The starting design is a nanobody (VHH) of 120 residues, modelled against a mostly helical patch of a DUF4844 domain-containing protein from Pseudoalteromonas. All structures and outcomes here are computed predictions, plausible but untested by experiment.

Target sequence: MYDPLEDIIDQKLDVSDETVRSLISLSKGDLFSDLPGEIPGEKEMLIEHFQTVIDAIIQGIVANPSKLWVFTIIQTALIEIDGEDTETKEHFGDHIEMIMDVLSIESSDGLLGHYL

Starting design: QVQLQESGGGLVQAGGSLRLSCAASGSISSFRYLDWDRQAPGKQRELVATIYKNGIGVYADSVKGRFTISRDNAKNTVYLQMNSLKPEDTAVYYCNAWKRGRGGPNYDYWGQGTQVTVSS

Predicted starting complex, target first:
Amino acid sequence: MYDPLEDIIDQKLDVSDETVRSLISLSKGDLFSDLPGEIPGEKEMLIEHFQTVIDAIIQGIVANPSKLWVFTIIQTALIEIDGEDTETKEHFGDHIEMIMDVLSIESSDGLLGHYL
Amino acid sequence: QVQLQESGGGLVQAGGSLRLSCAASGSISSFRYLDWDRQAPGKQRELVATIYKNGIGVYADSVKGRFTISRDNAKNTVYLQMNSLKPEDTAVYYCNAWKRGRGGPNYDYWGQGTQVTVSS
Repeated sequence: MYDPLEDIIDQKLDVSDETVRSLISLSKGDLFSDLPGEIPGEKEMLIEHFQTVIDAIIQGIVANPSKLWVFTIIQTALIEIDGEDTETKEHFGDHIEMIMDVLSIESSDGLLGHYL
Repeated sequence: QVQLQESGGGLVQAGGSLRLSCAASGSISSFRYLDWDRQAPGKQRELVATIYKNGIGVYADSVKGRFTISRDNAKNTVYLQMNSLKPEDTAVYYCNAWKRGRGGPNYDYWGQGTQVTVSS
């Protein structure tokens, strides 16, 4: 049974005051604003999953400055949205990539490609 | 709809302590973030501490080990205990309460601030 976390090349992350503030700013943002809005409850569902991820990251990133740790958290949400359509998954992936950008993570080492 | 009022600021010598209070005019239990931010003259406002709805606190590196954020939901009040104060902590301190709006703008309330001055 394949677990894509096994392919993650771990990286120590440089977590500063600005890093934490940027994550909080992202969490407060206008999330999933580009969704067409035609499916009732879809945006709210994506916001809920994203909020769960980014809250866990904000709460623990200073103590766990690790790429592998971050993707362990992200994977949980990716599993939850696995049944959604392609456009929905792409929007979720775009927002996960914003977290990666704040943390200076350049690659998911195939994890996002596996689920999205 | 919610008004926030900071108090407890003042002048203190380096190494001293202050406790800031942020009194809310209504319930604070629904807000996702209750923050203390600060702004020194000529500088951008920066996060000092956040306490989440579930009670977990997160701190800026510059204040960890010296400052503690807490909340009293029964009194609708957020606190910032500031120990081992340094001149670099001199700023206006602002309380913020934030939660996501459903189908409308987010709720983002700010107090007017309280001055903290730490003399060397």

Numbering is sequential along each chain and follows no antibody scheme. The binder surrounds target K28: D35 forms a salt bridge with it, Y33 and W98 lie against it, N96 hydrogen-bonds to it, and N106 hydrogen-bonds to its backbone. In CDR1, binder Y33 also hydrogen-bonds to target S27 and D55, while binder R32 pairs with the charge of D55 and hydrogen-bonds to target Q51. From CDR3, R100 reaches the target backbone at S27 and G29 and rests on target L31 and I47. In CDR2, Y52 and I56 meet target Q59. Framework residue D61 makes a backbone hydrogen bond with target D17, which brings like charges close together. This design is the initial running best.

Candidate 1 makes the substitutions I56L and R100K, and is predicted to bind much more weakly than the running best. The model cannot place it reliably, so its new contacts are unknown. Leucine keeps the hydrocarbon character that I56 presents to target Q59, with different branching. Lysine keeps the charge of R100 but lacks its flat guanidinium group, which may be what allows bonding to the target backbone at both S27 and G29.

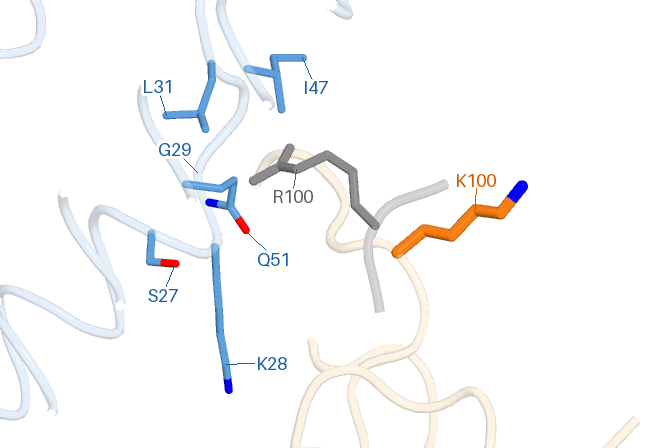
R100K laid onto the starting pose near target S27, G29, L31 and I47, with the old side chain in gray, the new one in orange and target residues in blue. Dashes in these pictures mark polar contacts in a single prediction; the text follows the consensus of the predictions, so the two can differ.

Candidate 2 combines Y52S, I56Q and W98E, and is expected to reduce affinity sharply. In the running best, Y52 lies on target I58 and Q59, I56 on target Q59, and W98 on target K28. Every replacement offers less nonpolar surface, and no dependable pose emerges. A glutamate could in principle pair with K28, but that possibility does not rescue this combination.

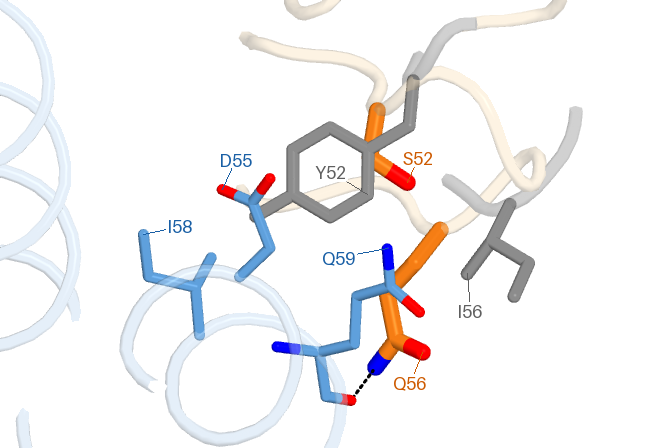
Y52S and I56Q beside target D55, I58 and Q59.

Candidate 3, with Y33F and W98Y, is predicted to be very harmful. Both positions stay aromatic, yet the binder's placement becomes uncertain. Phenylalanine lacks the hydroxyl that suits Y33 to hydrogen bonding with target S27 and D55, and tyrosine offers target K28 a smaller ring than tryptophan does. Either loss could be responsible, so aromatic character alone seems insufficient for this pair.

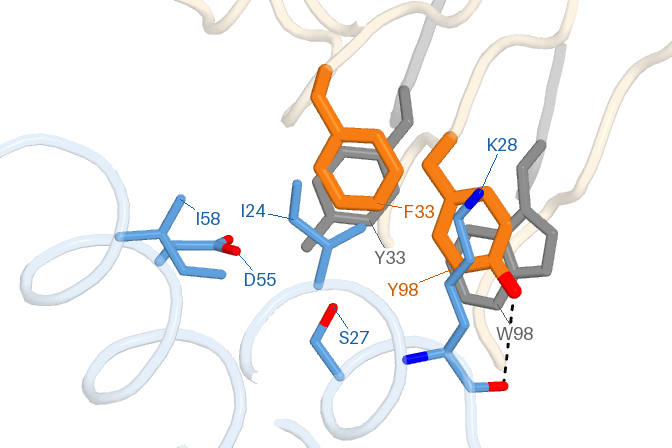
Y33F and W98Y with target S27, K28 and D55.

Candidate 4 carries Y33W, I56L and N106T, and its predicted binding is far weaker. Tryptophan puts a larger ring without a hydroxyl where Y33 meets target S27, K28 and D55. Threonine may be too short to reproduce the bond from N106 to the backbone of target K28. With no trustworthy pose, both explanations rest on chemistry alone.

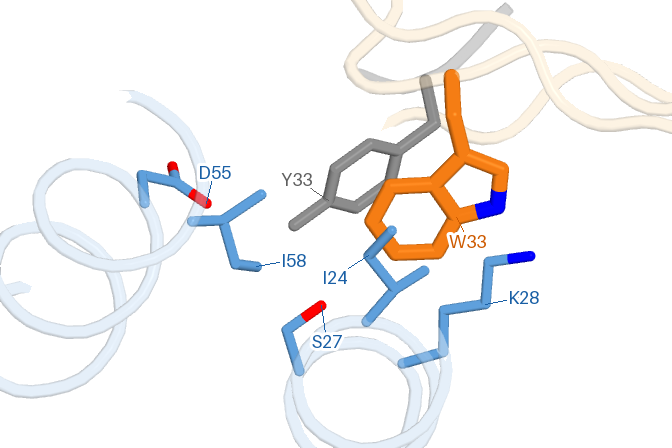
Y33W among target I24, S27, K28 and D55.

Candidate 5 introduces Y33Q, Y52N and V58Q, together expected to reduce affinity greatly. Amides replace the rings that lie against target K28, I58 and Q59, along with a valine that only grazes the target. The model settles on no clear arrangement. Glutamine can still hydrogen-bond, but probably cannot supply the flat surface of binder Y33.

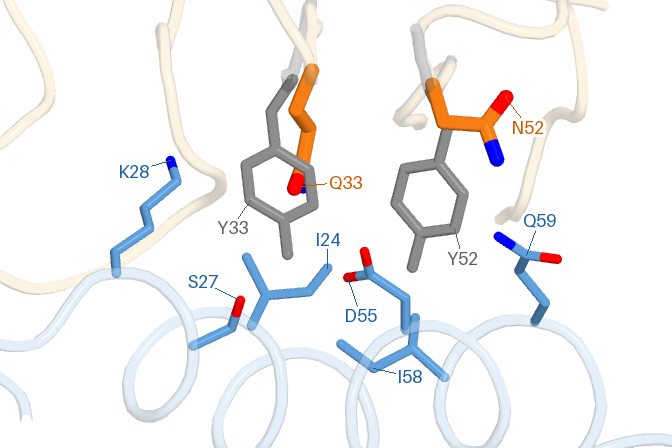
Y33Q and Y52N overlaid on the starting pose, with target K28, D55, I58 and Q59.

Candidate 6 pairs Y52K with R100H and is predicted to be strongly harmful. Its contacts cannot be read with confidence. Histidine is shorter than arginine and mostly uncharged, so it may fail to reach the target backbone at S27 and G29. The new lysine also brings a charge to a position that faces nonpolar target I58.

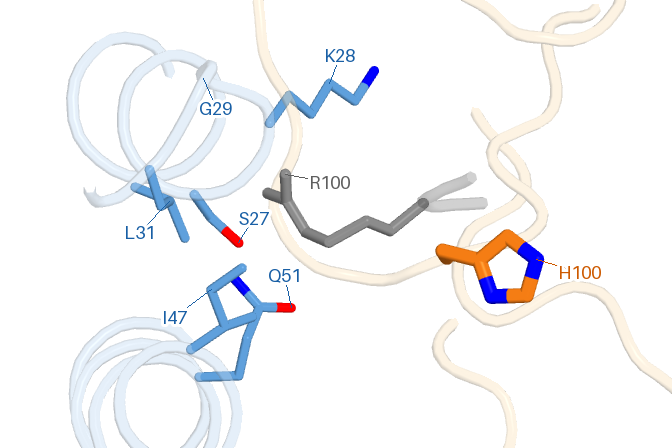
R100H superimposed on the starting pose beside target S27, G29 and L31.

Candidate 7 has I56N, N96Y and W98K, and is predicted to bind far more weakly. In the running best, binder N96 hydrogen-bonds to target K28 and binder W98 lies against it. A bulky tyrosine could crowd that site, and a lysine could repel K28. No reliable pose is available to check this, or to show whether binder N56 still meets target Q59.

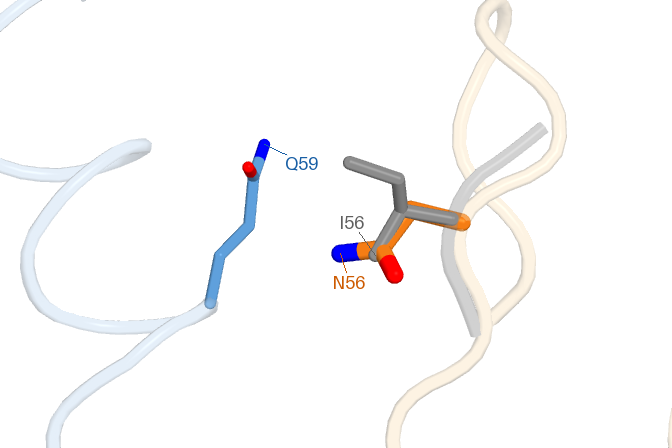
I56N laid onto the starting pose next to target Q59.

For candidate 8, Y33R and D35N are expected to cause a large drop in affinity. Asparagine removes the negative charge that pairs with target K28, while arginine adds a positive one beside it. The binder's position is left unresolved, but a less welcoming electrostatic setting for that lysine is a reasonable inference.

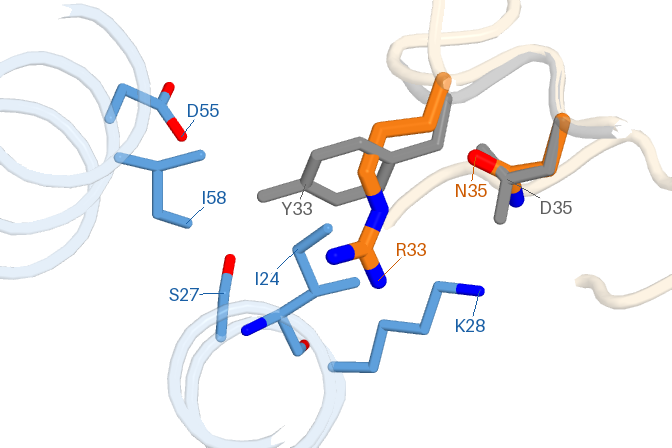
Y33R and D35N overlaid on the starting pose near target S27, K28 and D55.

Candidate 9 brings together R32Y, Y33R and D35E, and is predicted to be very harmful. Tyrosine cannot make the salt bridge from binder position 32 to target D55, and the Y33 ring is lost again. Glutamate preserves the charge facing target K28 but carries it on a longer arm. The model finds no convincing fit, and the separate effects cannot be told apart.

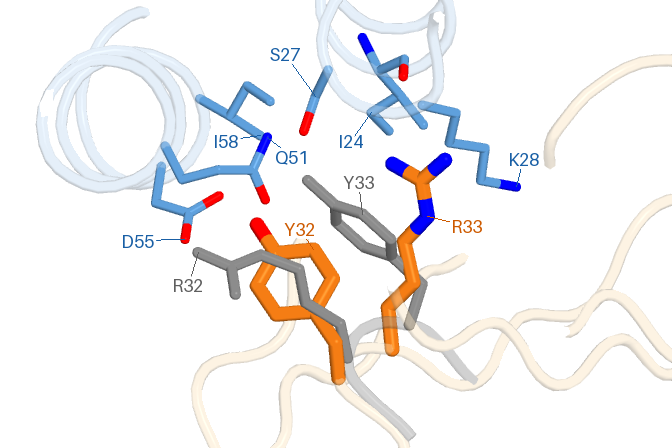
R32Y and Y33R placed on the starting pose, with target K28, Q51 and D55.

Candidate 10, with R32I and R100K, is predicted to bind much more weakly. The isoleucine side chain can neither pair with target D55 nor hydrogen-bond to target Q51, and lysine is a less versatile donor than R100 for the target backbone. Polar anchoring may therefore suffer in both CDR1 and CDR3, although the pose is too uncertain to show it.

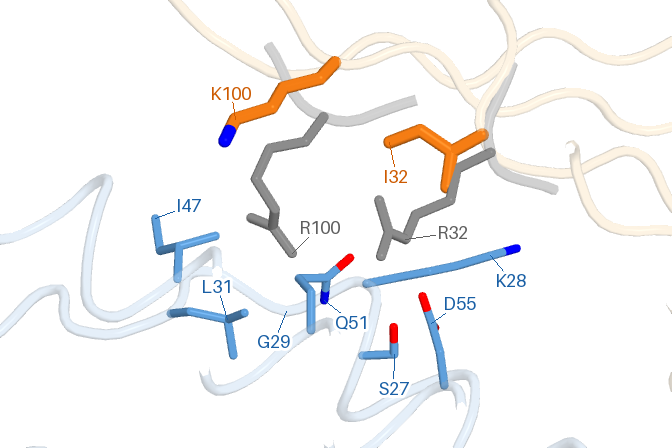
R100K and R32I laid onto the starting pose beside target S27, G29, Q51 and D55.

Candidate 11 makes Y33Q and N54H, which are expected to reduce affinity severely. Its placement is unreliable. In the running best, binder N54 only brushes target Q59, whereas binder Y33 engages target S27, K28 and D55. Losing the tyrosine is the likelier cause, though the histidine may contribute.

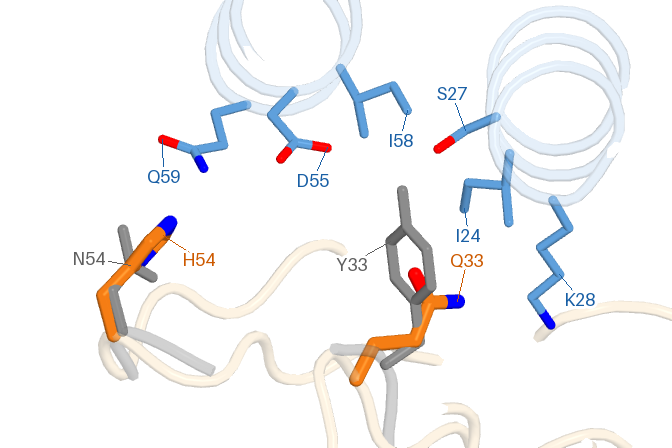
Y33Q and N54H superimposed on the starting pose near target S27, K28, D55 and Q59.

Candidate 12 combines R32L, I56F and V58T, and is predicted to be strongly harmful. Leucine gives up the charge that R32 offers target D55. Phenylalanine adds bulk next to target Q59, and threonine makes a marginal contact with target V20 and I58 more polar. The missing salt bridge is a plausible cause, with no dependable structure to support it.

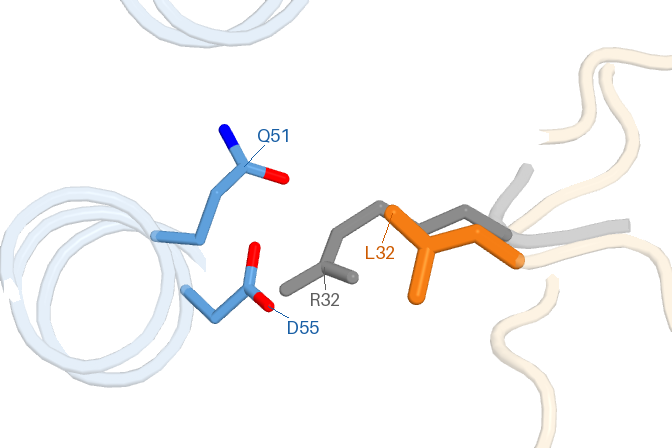
R32L overlaid on the starting pose, with target Q51 and D55.

Candidate 13 carries I56V and R100T, and its predicted binding is much weaker. Valine trims only a carbon from the side chain beside target Q59. Threonine is the more drastic change and is probably too short to span the target's S27, G29, L31 and I47 as R100 does. The new contacts remain undetermined, and the starting design is still the running best.

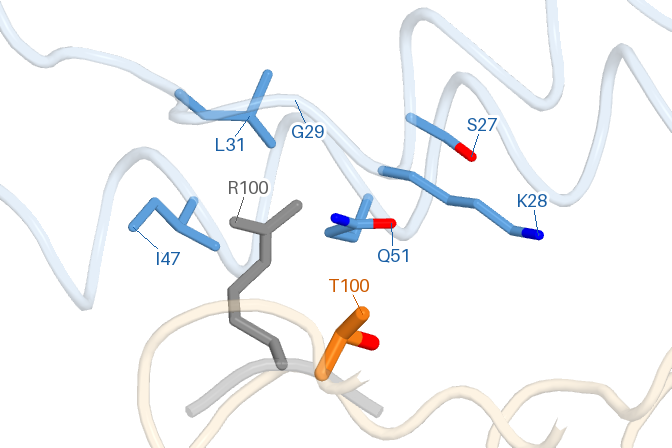
R100T near target S27, G29, L31 and I47.

Candidate 14 introduces R32K, N54E and G57A, and is predicted to bind more tightly. Binder K32 keeps the salt bridge to target D55 and the hydrogen bond to target Q51, and now rests against D55. Lysine thus appears able to do the polar work of arginine here. Binder E54 loses the faint contact N54 had with target Q59, and A57, like the glycine it replaces, has no lasting contact.

The pose also shifts. Binder V58 settles on target V20 and R21, and binder Y59 gains a backbone hydrogen bond with R21. Binder D61 loses both its bond to target D17 and the close approach of their negative charges, while binder R100 leaves target I47. The gain may come from this reseating, but no single substitution can be credited. All three are carried forward in the new running best.

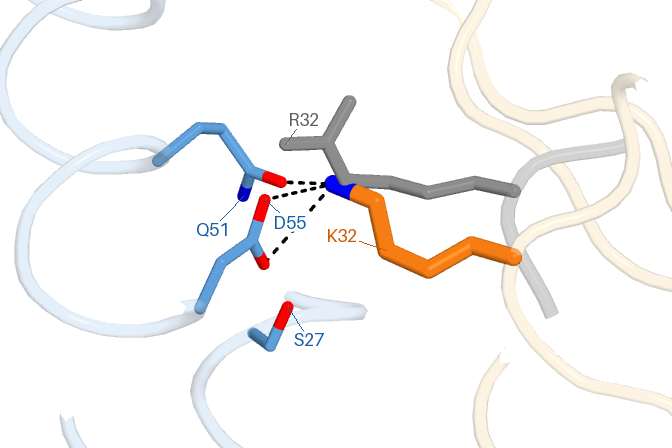
R32K with target S27, Q51 and D55.

Candidate 15 adds S30G and Y52T, and is expected to enhance affinity greatly. Binder position 30 has no steady contact before or after. In the running best Y52 lies on target D55 and I58, whereas T52 only skims I58. Binder E54 now rests against target Q59, and binder K32 trades its hydrogen bond to target Q51 for packing. These modest changes do not explain so large a gain. A smaller side chain in CDR2 or a more flexible CDR1 might let the loops settle better. Both substitutions are kept, and this becomes the running best.

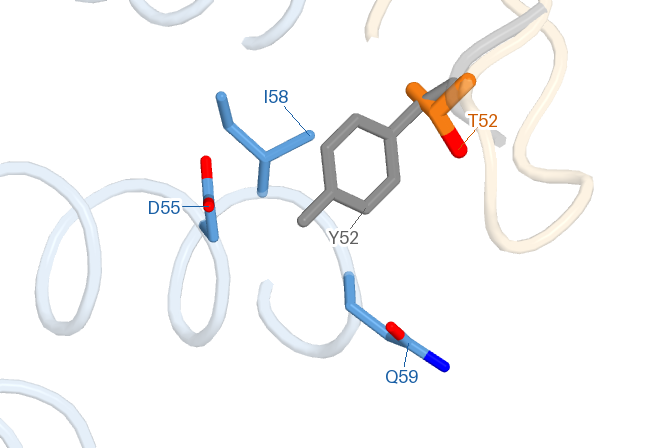
Y52T beside target D55, I58 and Q59.

Candidate 16, with I56N and R102P, is predicted to be harmless, about level with the running best. Binder I56 rests on target Q59, while N56 makes only glancing contact with target I58 and Q59. Neither arginine nor proline at binder position 102 holds a contact. The I56 packing therefore seems dispensable in this background, unless the two effects cancel. Neither substitution is carried forward.

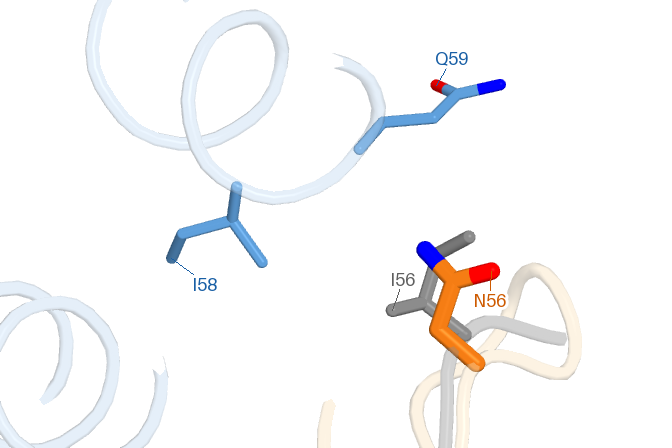
I56N next to target I58 and Q59.

Candidate 17 pairs T50A with R100K and is predicted to bind far more weakly. Binder R100 hydrogen-bonds to target Q51 and to the target backbone at S27 and G29, and lies on target L31. K100 keeps none of those bonds and simply leans on target I47 and Q51. Binder N106 also loses its bond to the backbone of target K28, and binder K32 reverts from packing against Q51 to hydrogen bonding with it. A50 gives up only a slight contact with target I24, so the lost arginine is the likelier cause, although it is not tested alone. The running best is unchanged.

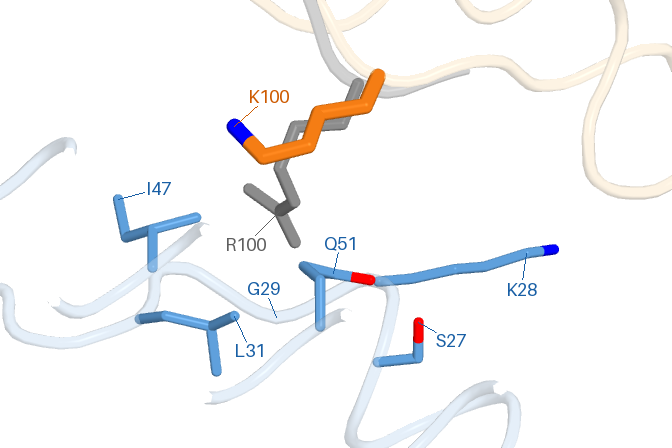
R100K among target S27, K28, G29, L31, I47 and Q51.

The best design overall is candidate 15, which differs from the start by S30G, R32K, Y52T, N54E and G57A. It is predicted to bind much more tightly than the starting design, and its interface is modelled with confidence.

Final design: QVQLQESGGGLVQAGGSLRLSCAASGSISGFKYLDWDRQAPGKQRELVATITKEGIAVYADSVKGRFTISRDNAKNTVYLQMNSLKPEDTAVYYCNAWKRGRGGPNYDYWGQGTQVTVSS

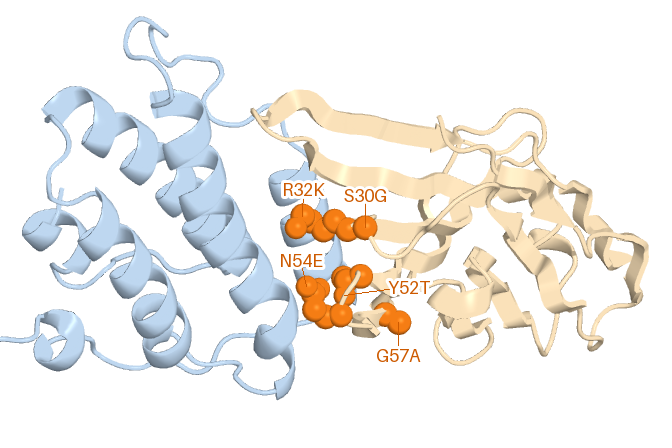
The whole final complex, with the target in pale blue, the binder in pale orange and the side chains that differ from the start as orange spheres.

The predictions favor a binder that encloses target K28, using an acid at binder position 35, tyrosine at 33, tryptophan at 98 and asparagine at 106 for the backbone bond. They favor arginine at binder position 100 to reach the target backbone at S27 and G29, and a positive charge at binder position 32 to pair with target D55, where lysine serves. In the best pose, binder V58 lies on target V20 and R21, and binder Y59 makes backbone hydrogen bonds with target D17 and R21. The framework joins in, with L47 against target R21 and salt bridges from D61 to R21 and from K64 to D17.

There appears to be more freedom opposite target I58 and Q59, where a small threonine suits binder position 52 and position 56 tolerates asparagine in the improved background. The predictions argue against replacing binder Y33, W98 or R100, even with close relatives, against removing the charge at binder positions 32 or 35, and against adding positive charge beside target K28. Each of these preferences is inferred from substitutions made in combination.